Designing an antibody Fv against 2-C-methyl-D-erythritol 2,4-cyclodiphosphate synthase

The target is bacterial 2-C-methyl-D-erythritol 2,4-cyclodiphosphate synthase.

Target sequence: MRIGYGYDVHPLGPGRKLILGGIEIPHDKGLLGHSDSDVLVHAVCDALLGAMGEGDLGRHYPSSDQRYKDISSLTLLADVAAKLKAKGYRVGNIDTVIVAQAPRLGGYLAAMGKRLAETLGIDAGLVNVKVKSGEGLDAVGNEAGMIAHAVCLIESS

Starting design: VH: QVQLVQSGGGVVQPRRSLRLSCAASGFTFSRSFMHWVRQAPGKGLEWVAVILAFFGTTYYADSVKGRFTVSRDNSKNTLYLQMNSLRAEDTSVYYCARVDEEAIVRGGGIAGLDTWGQGTLVTVSS VL: QPVLTQPPSASGSPGQRVTISCSGSSSNIGSNKVNWYQQLPGTAPKLLIYSDNKRPSGVPDRFSGSKSGTSASLAISGLQSEDEAVYYCAAGDFGSPSFVVFGGGTKLTVL

Structure prediction before any mutation:
Amino acid sequence: MRIGYGYDVHPLGPGRKLILGGIEIPHDKGLLGHSDSDVLVHAVCDALLGAMGEGDLGRHYPSSDQRYKDISSLTLLADVAAKLKAKGYRVGNIDTVIVAQAPRLGGYLAAMGKRLAETLGIDAGLVNVKVKSGEGLDAVGNEAGMIAHAVCLIESS
Amino acid sequence: QVQLVQSGGGVVQPRRSLRLSCAASGFTFSRSFMHWVRQAPGKGLEWVAVILAFFGTTYYADSVKGRFTVSRDNSKNTLYLQMNSLRAEDTSVYYCARVDEEAIVRGGGIAGLDTWGQGTLVTVSS
Amino acid sequence: QPVLTQPPSASGSPGQRVTISCSGSSSNIGSNKVNWYQQLPGTAPKLLIYSDNKRPSGVPDRFSGSKSGTSASLAISGLQSEDEAVYYCAAGDFGSPSFVVFGGGTKLTVL
Repeated sequence: MRIGYGYDVHPLGPGRKLILGGIEIPHDKGLLGHSDSDVLVHAVCDALLGAMGEGDLGRHYPSSDQRYKDISSLTLLADVAAKLKAKGYRVGNIDTVIVAQAPRLGGYLAAMGKRLAETLGIDAGLVNVKVKSGEGLDAVGNEAGMIAHAVCLIESS
Repeated sequence: QVQLVQSGGGVVQPRRSLRLSCAASGFTFSRSFMHWVRQAPGKGLEWVAVILAFFGTTYYADSVKGRFTVSRDNSKNTLYLQMNSLRAEDTSVYYCARVDEEAIVRGGGIAGLDTWGQGTLVTVSS
Repeated sequence: QPVLTQPPSASGSPGQRVTISCSGSSSNIGSNKVNWYQQLPGTAPKLLIYSDNKRPSGVPDRFSGSKSGTSASLAISGLQSEDEAVYYCAAGDFGSPSFVVFGGGTKLTVL
């Protein structure tokens, strides 16, 4: 068994859709970046790559590459899932947390977990998505950005 | 309209080579996973190879590994299968098939082959 | 030999319901989503069901899929003459280098 950990942060800004865990969420701001900037999917990708010893997303999908502009981050996760299979691994489970002040995300967490599981080709019960507020205390608490953490277990197939 | 149009088949002798082509239109080819699947006469479907959407990483069935090479040219929206050291058991109809980015987004994963080419017959015969 | 086991044939009369079984193992159906393909005579396969039980746009709701444990089933209700085809189940398999493993196919005859 091997463990992996992923962390990602993106600033919030106008003019972008808010996409988290592959789910579009109504909000007047979205996460900024080169892809659709889905901070949760990116954290999961980095956790899985880390568990495989393959570095992180930046190594495999450079932001300087125009092919990735505004793509769905779920497509990146599908690529990572294929790499996992090719190395003889399967996902054991995945646990995640989104740190965000607004909007309220509680009603979307199950859909995010289901979408992640569907993309990875695993049972939805193996993926957990949690949310914590910024408590009004920092850049996240002031709605300047969002953070995601992911931990995974992978097993030899 | 999403379309995969295949070409390049025919009759070849054992140990020779052949290249199959699959021309794509109506979708963003560079963002699609592309597969090759074959069907021997009167038999079922057998997965042959996949090329990933972004880095062009390739994976093969054991029966063809080391002999077949899949590649893509995103500037021409074309998928290729180079088949070397052909054997009689490679005789099949070869299909290219895609996994669309939208299908992945909706939770179909990389194994949902949502669009297929028309098929190209390869006959390996003395 | 096919990794997933299907009956080689099935039949039904117009208007009847037919089910086609697909049996696998923990490394394929037990851990992966199941897809179904329809192959009409002389044509390429067509995606009929994906992710165990979802239909692509354009597939009638009389086609449905289900999964339990290491087995999957395709149900066709209101059987029509145009349903005469070969049906394949498919899944990923973490015990195989193959990204997709297929059943042997079930030839459906409409009587």

All structures and binding outcomes here are computed predictions, not experimental measurements.

The first candidate makes the swaps VL D93Q and VL S98I, numbering each chain sequentially. For this variant, predicted affinity declines sharply. Both original residues hydrogen-bond through their backbones to target K85, and afterward the binder cannot be placed reliably. Since the swaps keep those backbone atoms, the side chains may matter by shaping CDR-L3. The starting design remains the running best.

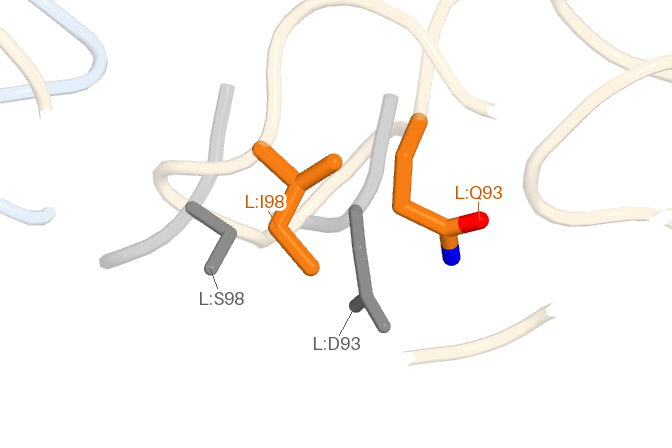
VL D93Q and VL S98I, with old side chains gray and new ones orange; target residues, blue in other close-ups, are too distant to appear. Only one of the repeated predictions is pictured each time, with dashes for its possible hydrogen bonds; some don't hold up in repeat predictions, and the text doesn't count them.

With VH R31K and VH F33V included, the binder is expected to fall far short of the running best. VH R31 hydrogen-bonds to the backbone of target K69 and rests on target I71, while VH F33 covers target A78, D79 and A82. No dependable complex emerges with the smaller replacements, perhaps because they cannot span these surfaces. Neither is kept.

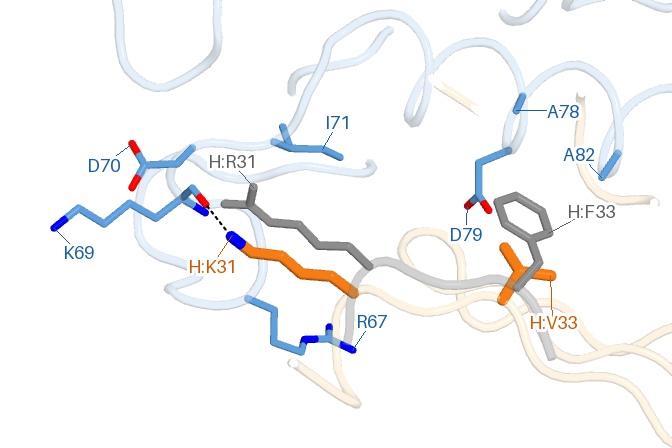
VH R31K and VH F33V beside target K69, I71, A78, D79 and A82.

Should VH F55R and VL K54R be adopted, the target is predicted to be held more weakly. VH 55 trades packing against target H60 and Y61 for a glancing contact with target R67. VL 54 keeps its salt bridge to target E118 but now lies near the positive target K114. Lost aromatic packing and repulsion plausibly outweigh new CDR-H3 contacts with target L74 and T75, and both swaps are dropped.

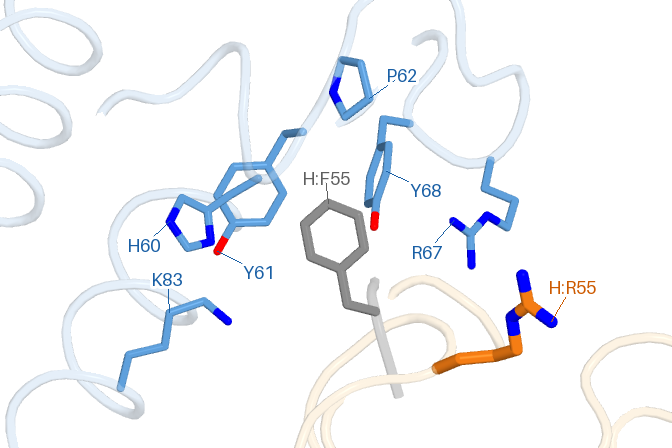
VH F55R near target H60, Y61 and R67.

VH F55Y, VH G107Y and VL S96N together likely make a much poorer binder than the running best. Beforehand, VH F55 lies against target H60 and Y61, VH G107 grazes target R115 and E118, and the VL S96 backbone bonds to target K85. The new binding geometry is uncertain, so crowding where tyrosine replaces glycine is only one possible cause. The running best stands.

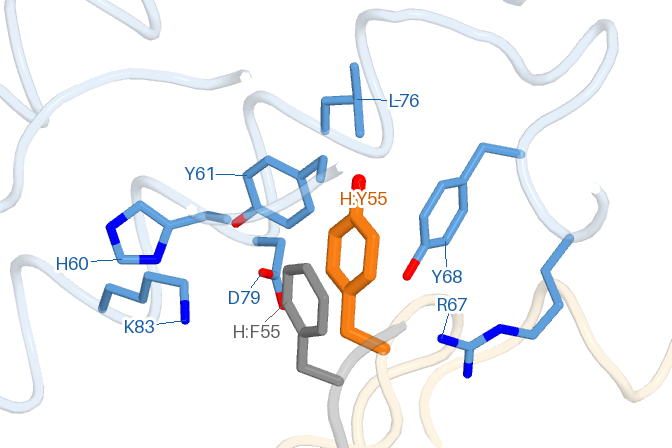
VH F55Y among target H60, Y61, D79 and K83.

The pair VH F54N and VL S98M, compared with the running best, is predicted to reduce affinity greatly. The VH F54 ring nestles among target Y61, Y68, I71, T75 and D79, a surface that small, polar asparagine probably fills poorly. However, the VL swap also alters a residue bonded to target K85, and there is no trustworthy structure to separate the effects. Both are discarded.

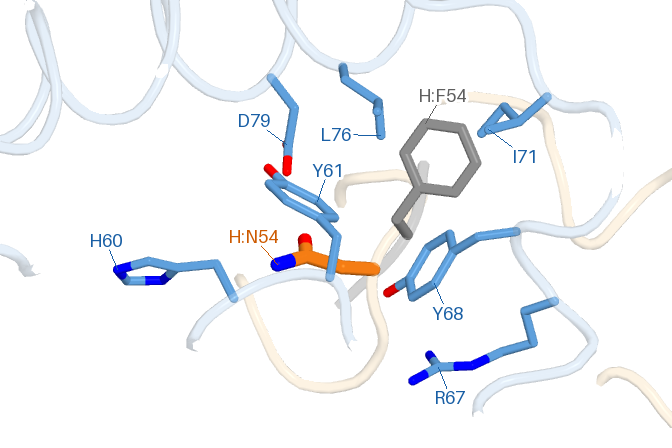
VH F54N facing target Y61, Y68, I71 and D79.

The swaps VH R31Y, VH F54S and VL S98E steeply reduce modelled affinity. They change both residues that lean on target I71, along with a partner of target K85, and leave no convincing docked arrangement. Losing the VH F54 ring is again a reasonable suspect, though not an isolated one. The starting design stays.

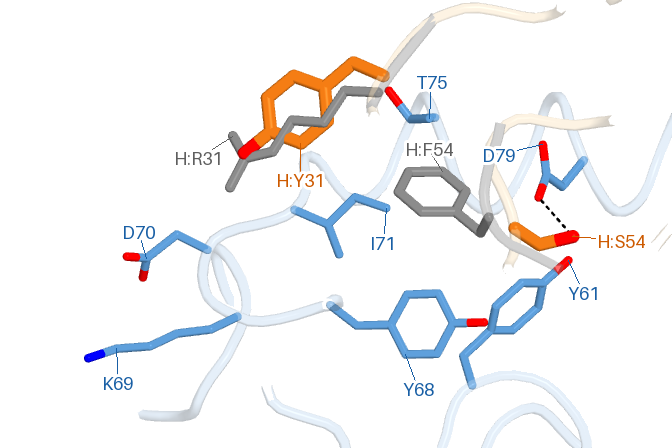
VH F54S and VH R31Y with target Y61, Y68, K69 and I71.

For the variant with VH E101S and VL F99Y, computed affinity falls a long way. VH E101 bonds to the backbone of target S72 and touches target T75, while VL F99 sits against target A82 and K85. Serine may be too short, or the added hydroxyl awkward to bury, but the new complex is too uncertain to tell. Neither swap goes forward.

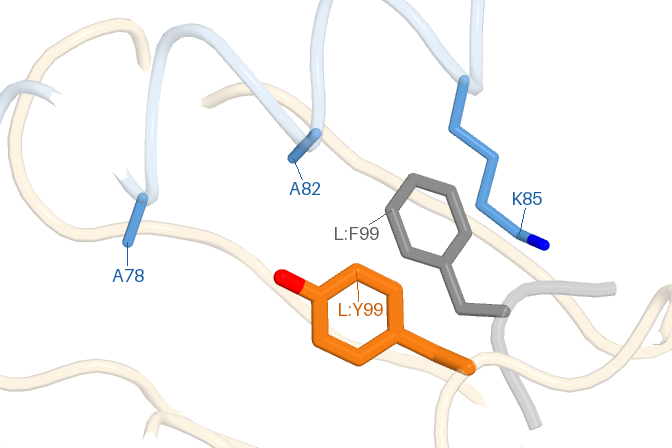
VL F99Y beside target A78, A82 and K85.

With VH A53P and VH R106S included, the binder is predicted to outbind the running best by a wide margin. VH 53 goes from grazing target D79 to making a backbone hydrogen bond with target R67. VH 106 stays marginal, but sheds a positive charge near target R115.

Around them, VH S30 now packs against target R67, VH F55 reaches target L49, and VH L52 shifts from target D79 to K83. Meanwhile VH E101 loses its bond to target S72, and VH I104 leaves target A78. Proline may stiffen CDR-H2 in a useful shape and serine may ease repulsion, but neither is tested alone. Both enter the running best.

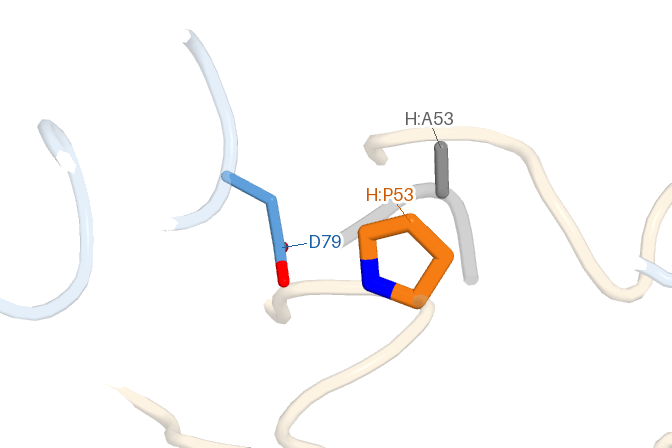
VH A53P next to target D79.

Should VH I110R and VL K33P be added, the predicted hold on the target becomes far weaker. VH I110 only brushes target A78 and A82, whereas VL K33 packs against target E118 and forms a salt bridge with it. The candidate has no reliable placement, possibly because a long, charged side chain fits these particular surroundings badly just as the bridge is removed. The running best is unchanged.

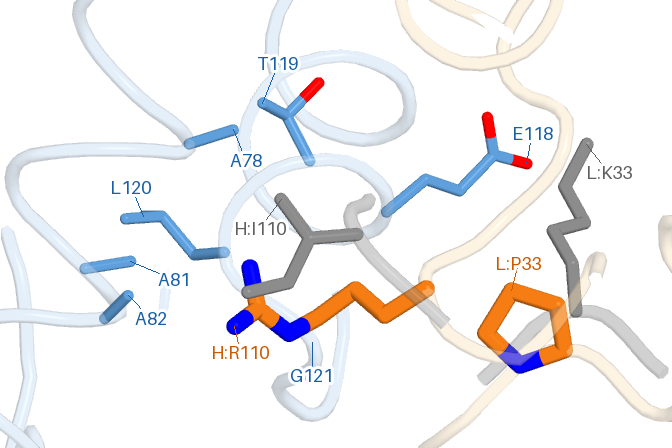
VH I110R and VL K33P with target A78, A82 and E118.

VH L52G, VH I110R and VL F94D likely give a better binder than the running best. VH R110 hydrogen-bonds to the backbone of target L120, despite the like charge of target K85 nearby. VH 52 gives up packing on target A82 and K83, and VL 94 loosens its contact with target I122. VH S30 and VH P53 release target R67, but VH P53 settles on target D79, while VH F54 gains a backbone bond to that aspartate and packs against target L76.

Glycine may let CDR-H2 sit closer to the helix. VH I110R has now appeared in both a loss and a gain, so the accompanying swaps evidently matter. All three are carried forward.

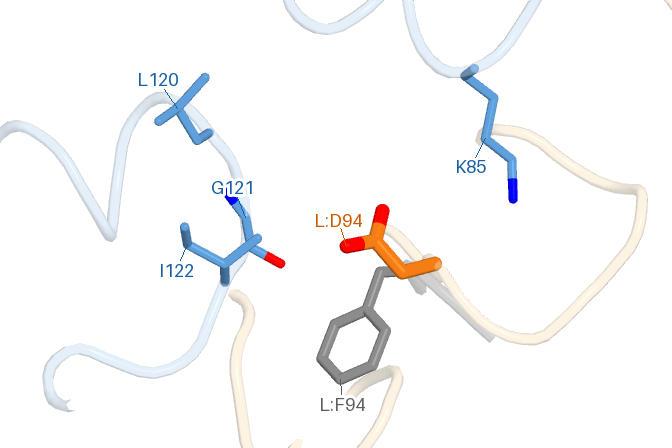
VL F94D near target K85, G121 and I122.

The set VH F54I, VH F55M and VL K33H, compared with the running best, is predicted to roughly preserve affinity. VH I54 retains only target Y61 and Y68. VH M55 keeps target H60, D79, V80 and K83, including the backbone bond, but loses target L49 and Y61. VL H33 touches target E118 without a salt bridge. VH F33 gains target A82, while other contacts, including the VH R110 bond, disappear. This thinner interface does not explain the even result, and the swaps are not kept.

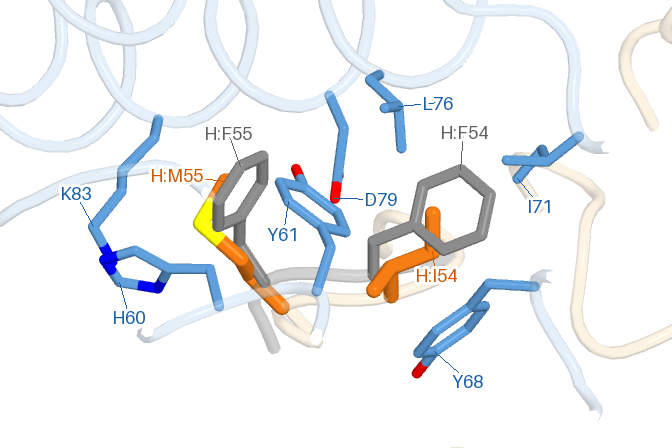
VH F55M and VH F54I among target H60, Y61, Y68 and D79.

The swaps VL N32S and VL D94S reduce expected affinity. VL N32 packs against target G121 and bonds to its backbone, and VL D94 skims target K85, G121 and I122. Neither serine keeps a stable contact, probably for lack of reach. VH E101, engaged with target S72 and T75 in the running best, also loses its hydrogen bonds to them. The pair is set aside.

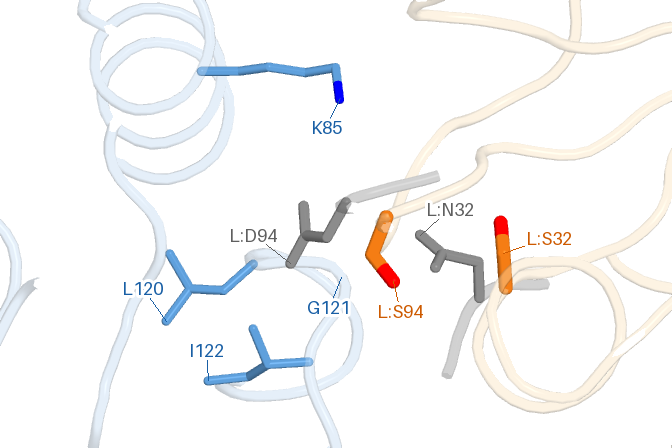
VL D94S and VL N32S beside target K85, G121 and I122.

For the variant with VH F54L, VH Y59N and VH E101H, predicted affinity declines greatly. VH L54 touches the same residues as the ring did but lacks the backbone bond to target D79. VH N59 scarcely reaches target K85 and A86, where tyrosine packed, and VH H101 keeps the bond to target T75 but loses target S72. VH I104 also leaves target T75 and A78. The cost may be cumulative, exceeding what VH F33 and VH V105 gain, and the running best stands.

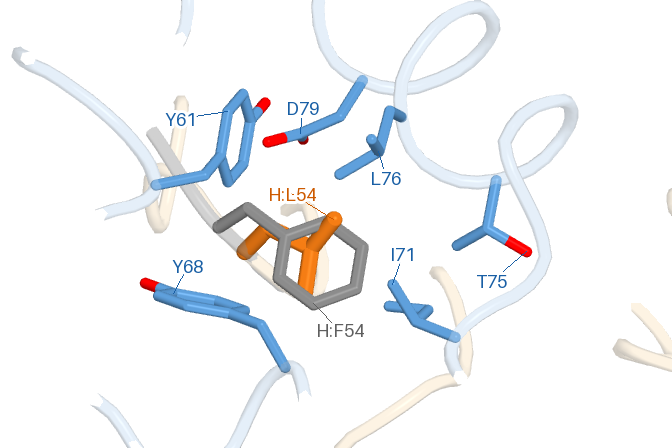
VH F54L facing target Y61, Y68, I71, L76 and D79.

With VL K33P and VL G95S included, the binder is expected to outbind the running best. VL P33 still packs against target E118, though the salt bridge is gone, and VL 95 has no lasting target contact before or after. VL K54 also comes near the like-charged target R115. These contacts do not account for the gain, which might come from loop shape. Both swaps are kept.

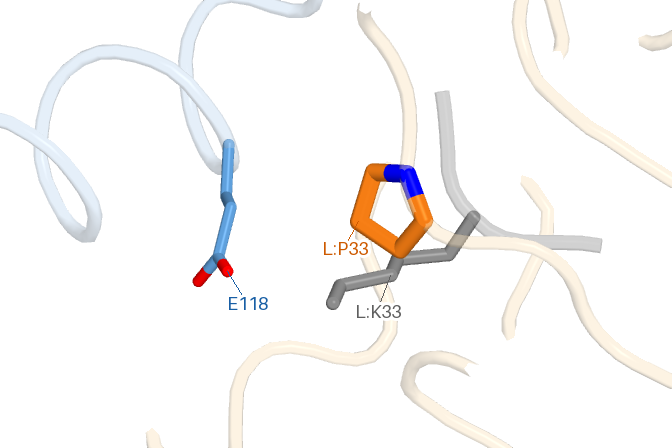
VL K33P next to target E118.

The overall best design carries VH L52G, A53P, R106S and I110R with VL K33P, F94D and G95S, and is predicted to bind far better than the start.

Final design: VH: QVQLVQSGGGVVQPRRSLRLSCAASGFTFSRSFMHWVRQAPGKGLEWVAVIGPFFGTTYYADSVKGRFTVSRDNSKNTLYLQMNSLRAEDTSVYYCARVDEEAIVSGGGRAGLDTWGQGTLVTVSS VL: QPVLTQPPSASGSPGQRVTISCSGSSSNIGSNPVNWYQQLPGTAPKLLIYSDNKRPSGVPDRFSGSKSGTSASLAISGLQSEDEAVYYCAAGDDSSPSFVVFGGGTKLTVL

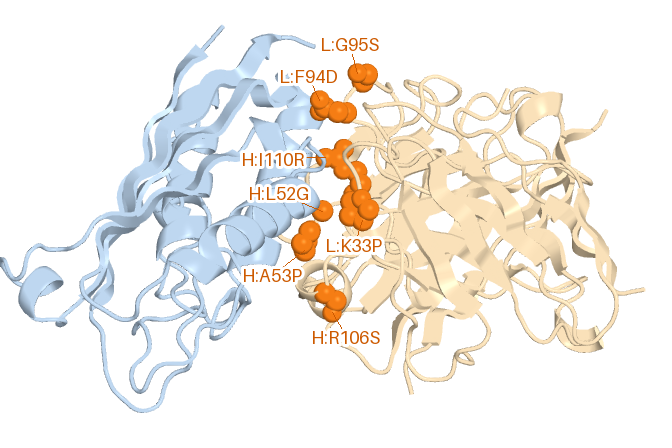
The final complex, with the target pale blue, the binder pale orange and side chains that differ from the start as orange spheres.

The predictions favor a hydrophobic CDR-H2 tip, with VH F54 and VH F55 covering the target surface around Y61 and bonding through their backbones to target D79. Isoleucine and methionine are tolerated there in one combination. Aromatic VH F33, VH Y59 and VL F99 line the target helix from A78 to A86. Polar residues with enough reach secure the edges: VH R31 at target K69, VH E101 at target S72 and T75, VH R110 at target L120, VL N32 at target G121, and VL D94 in a salt bridge with target R90 in the final complex.

Glycine at VH 52 and proline at VH 53 and VL 33 belong to favored combinations, suggesting that loop shape counts too. The predictions disfavor candidates that put polar residues at VH 54 or 55, shorten the hydrogen-bonding side chains, or replace VL S98, although each such swap comes with others. Context matters throughout: VH I110R and VL K33P fare very badly together in one background, yet both are part of the best design.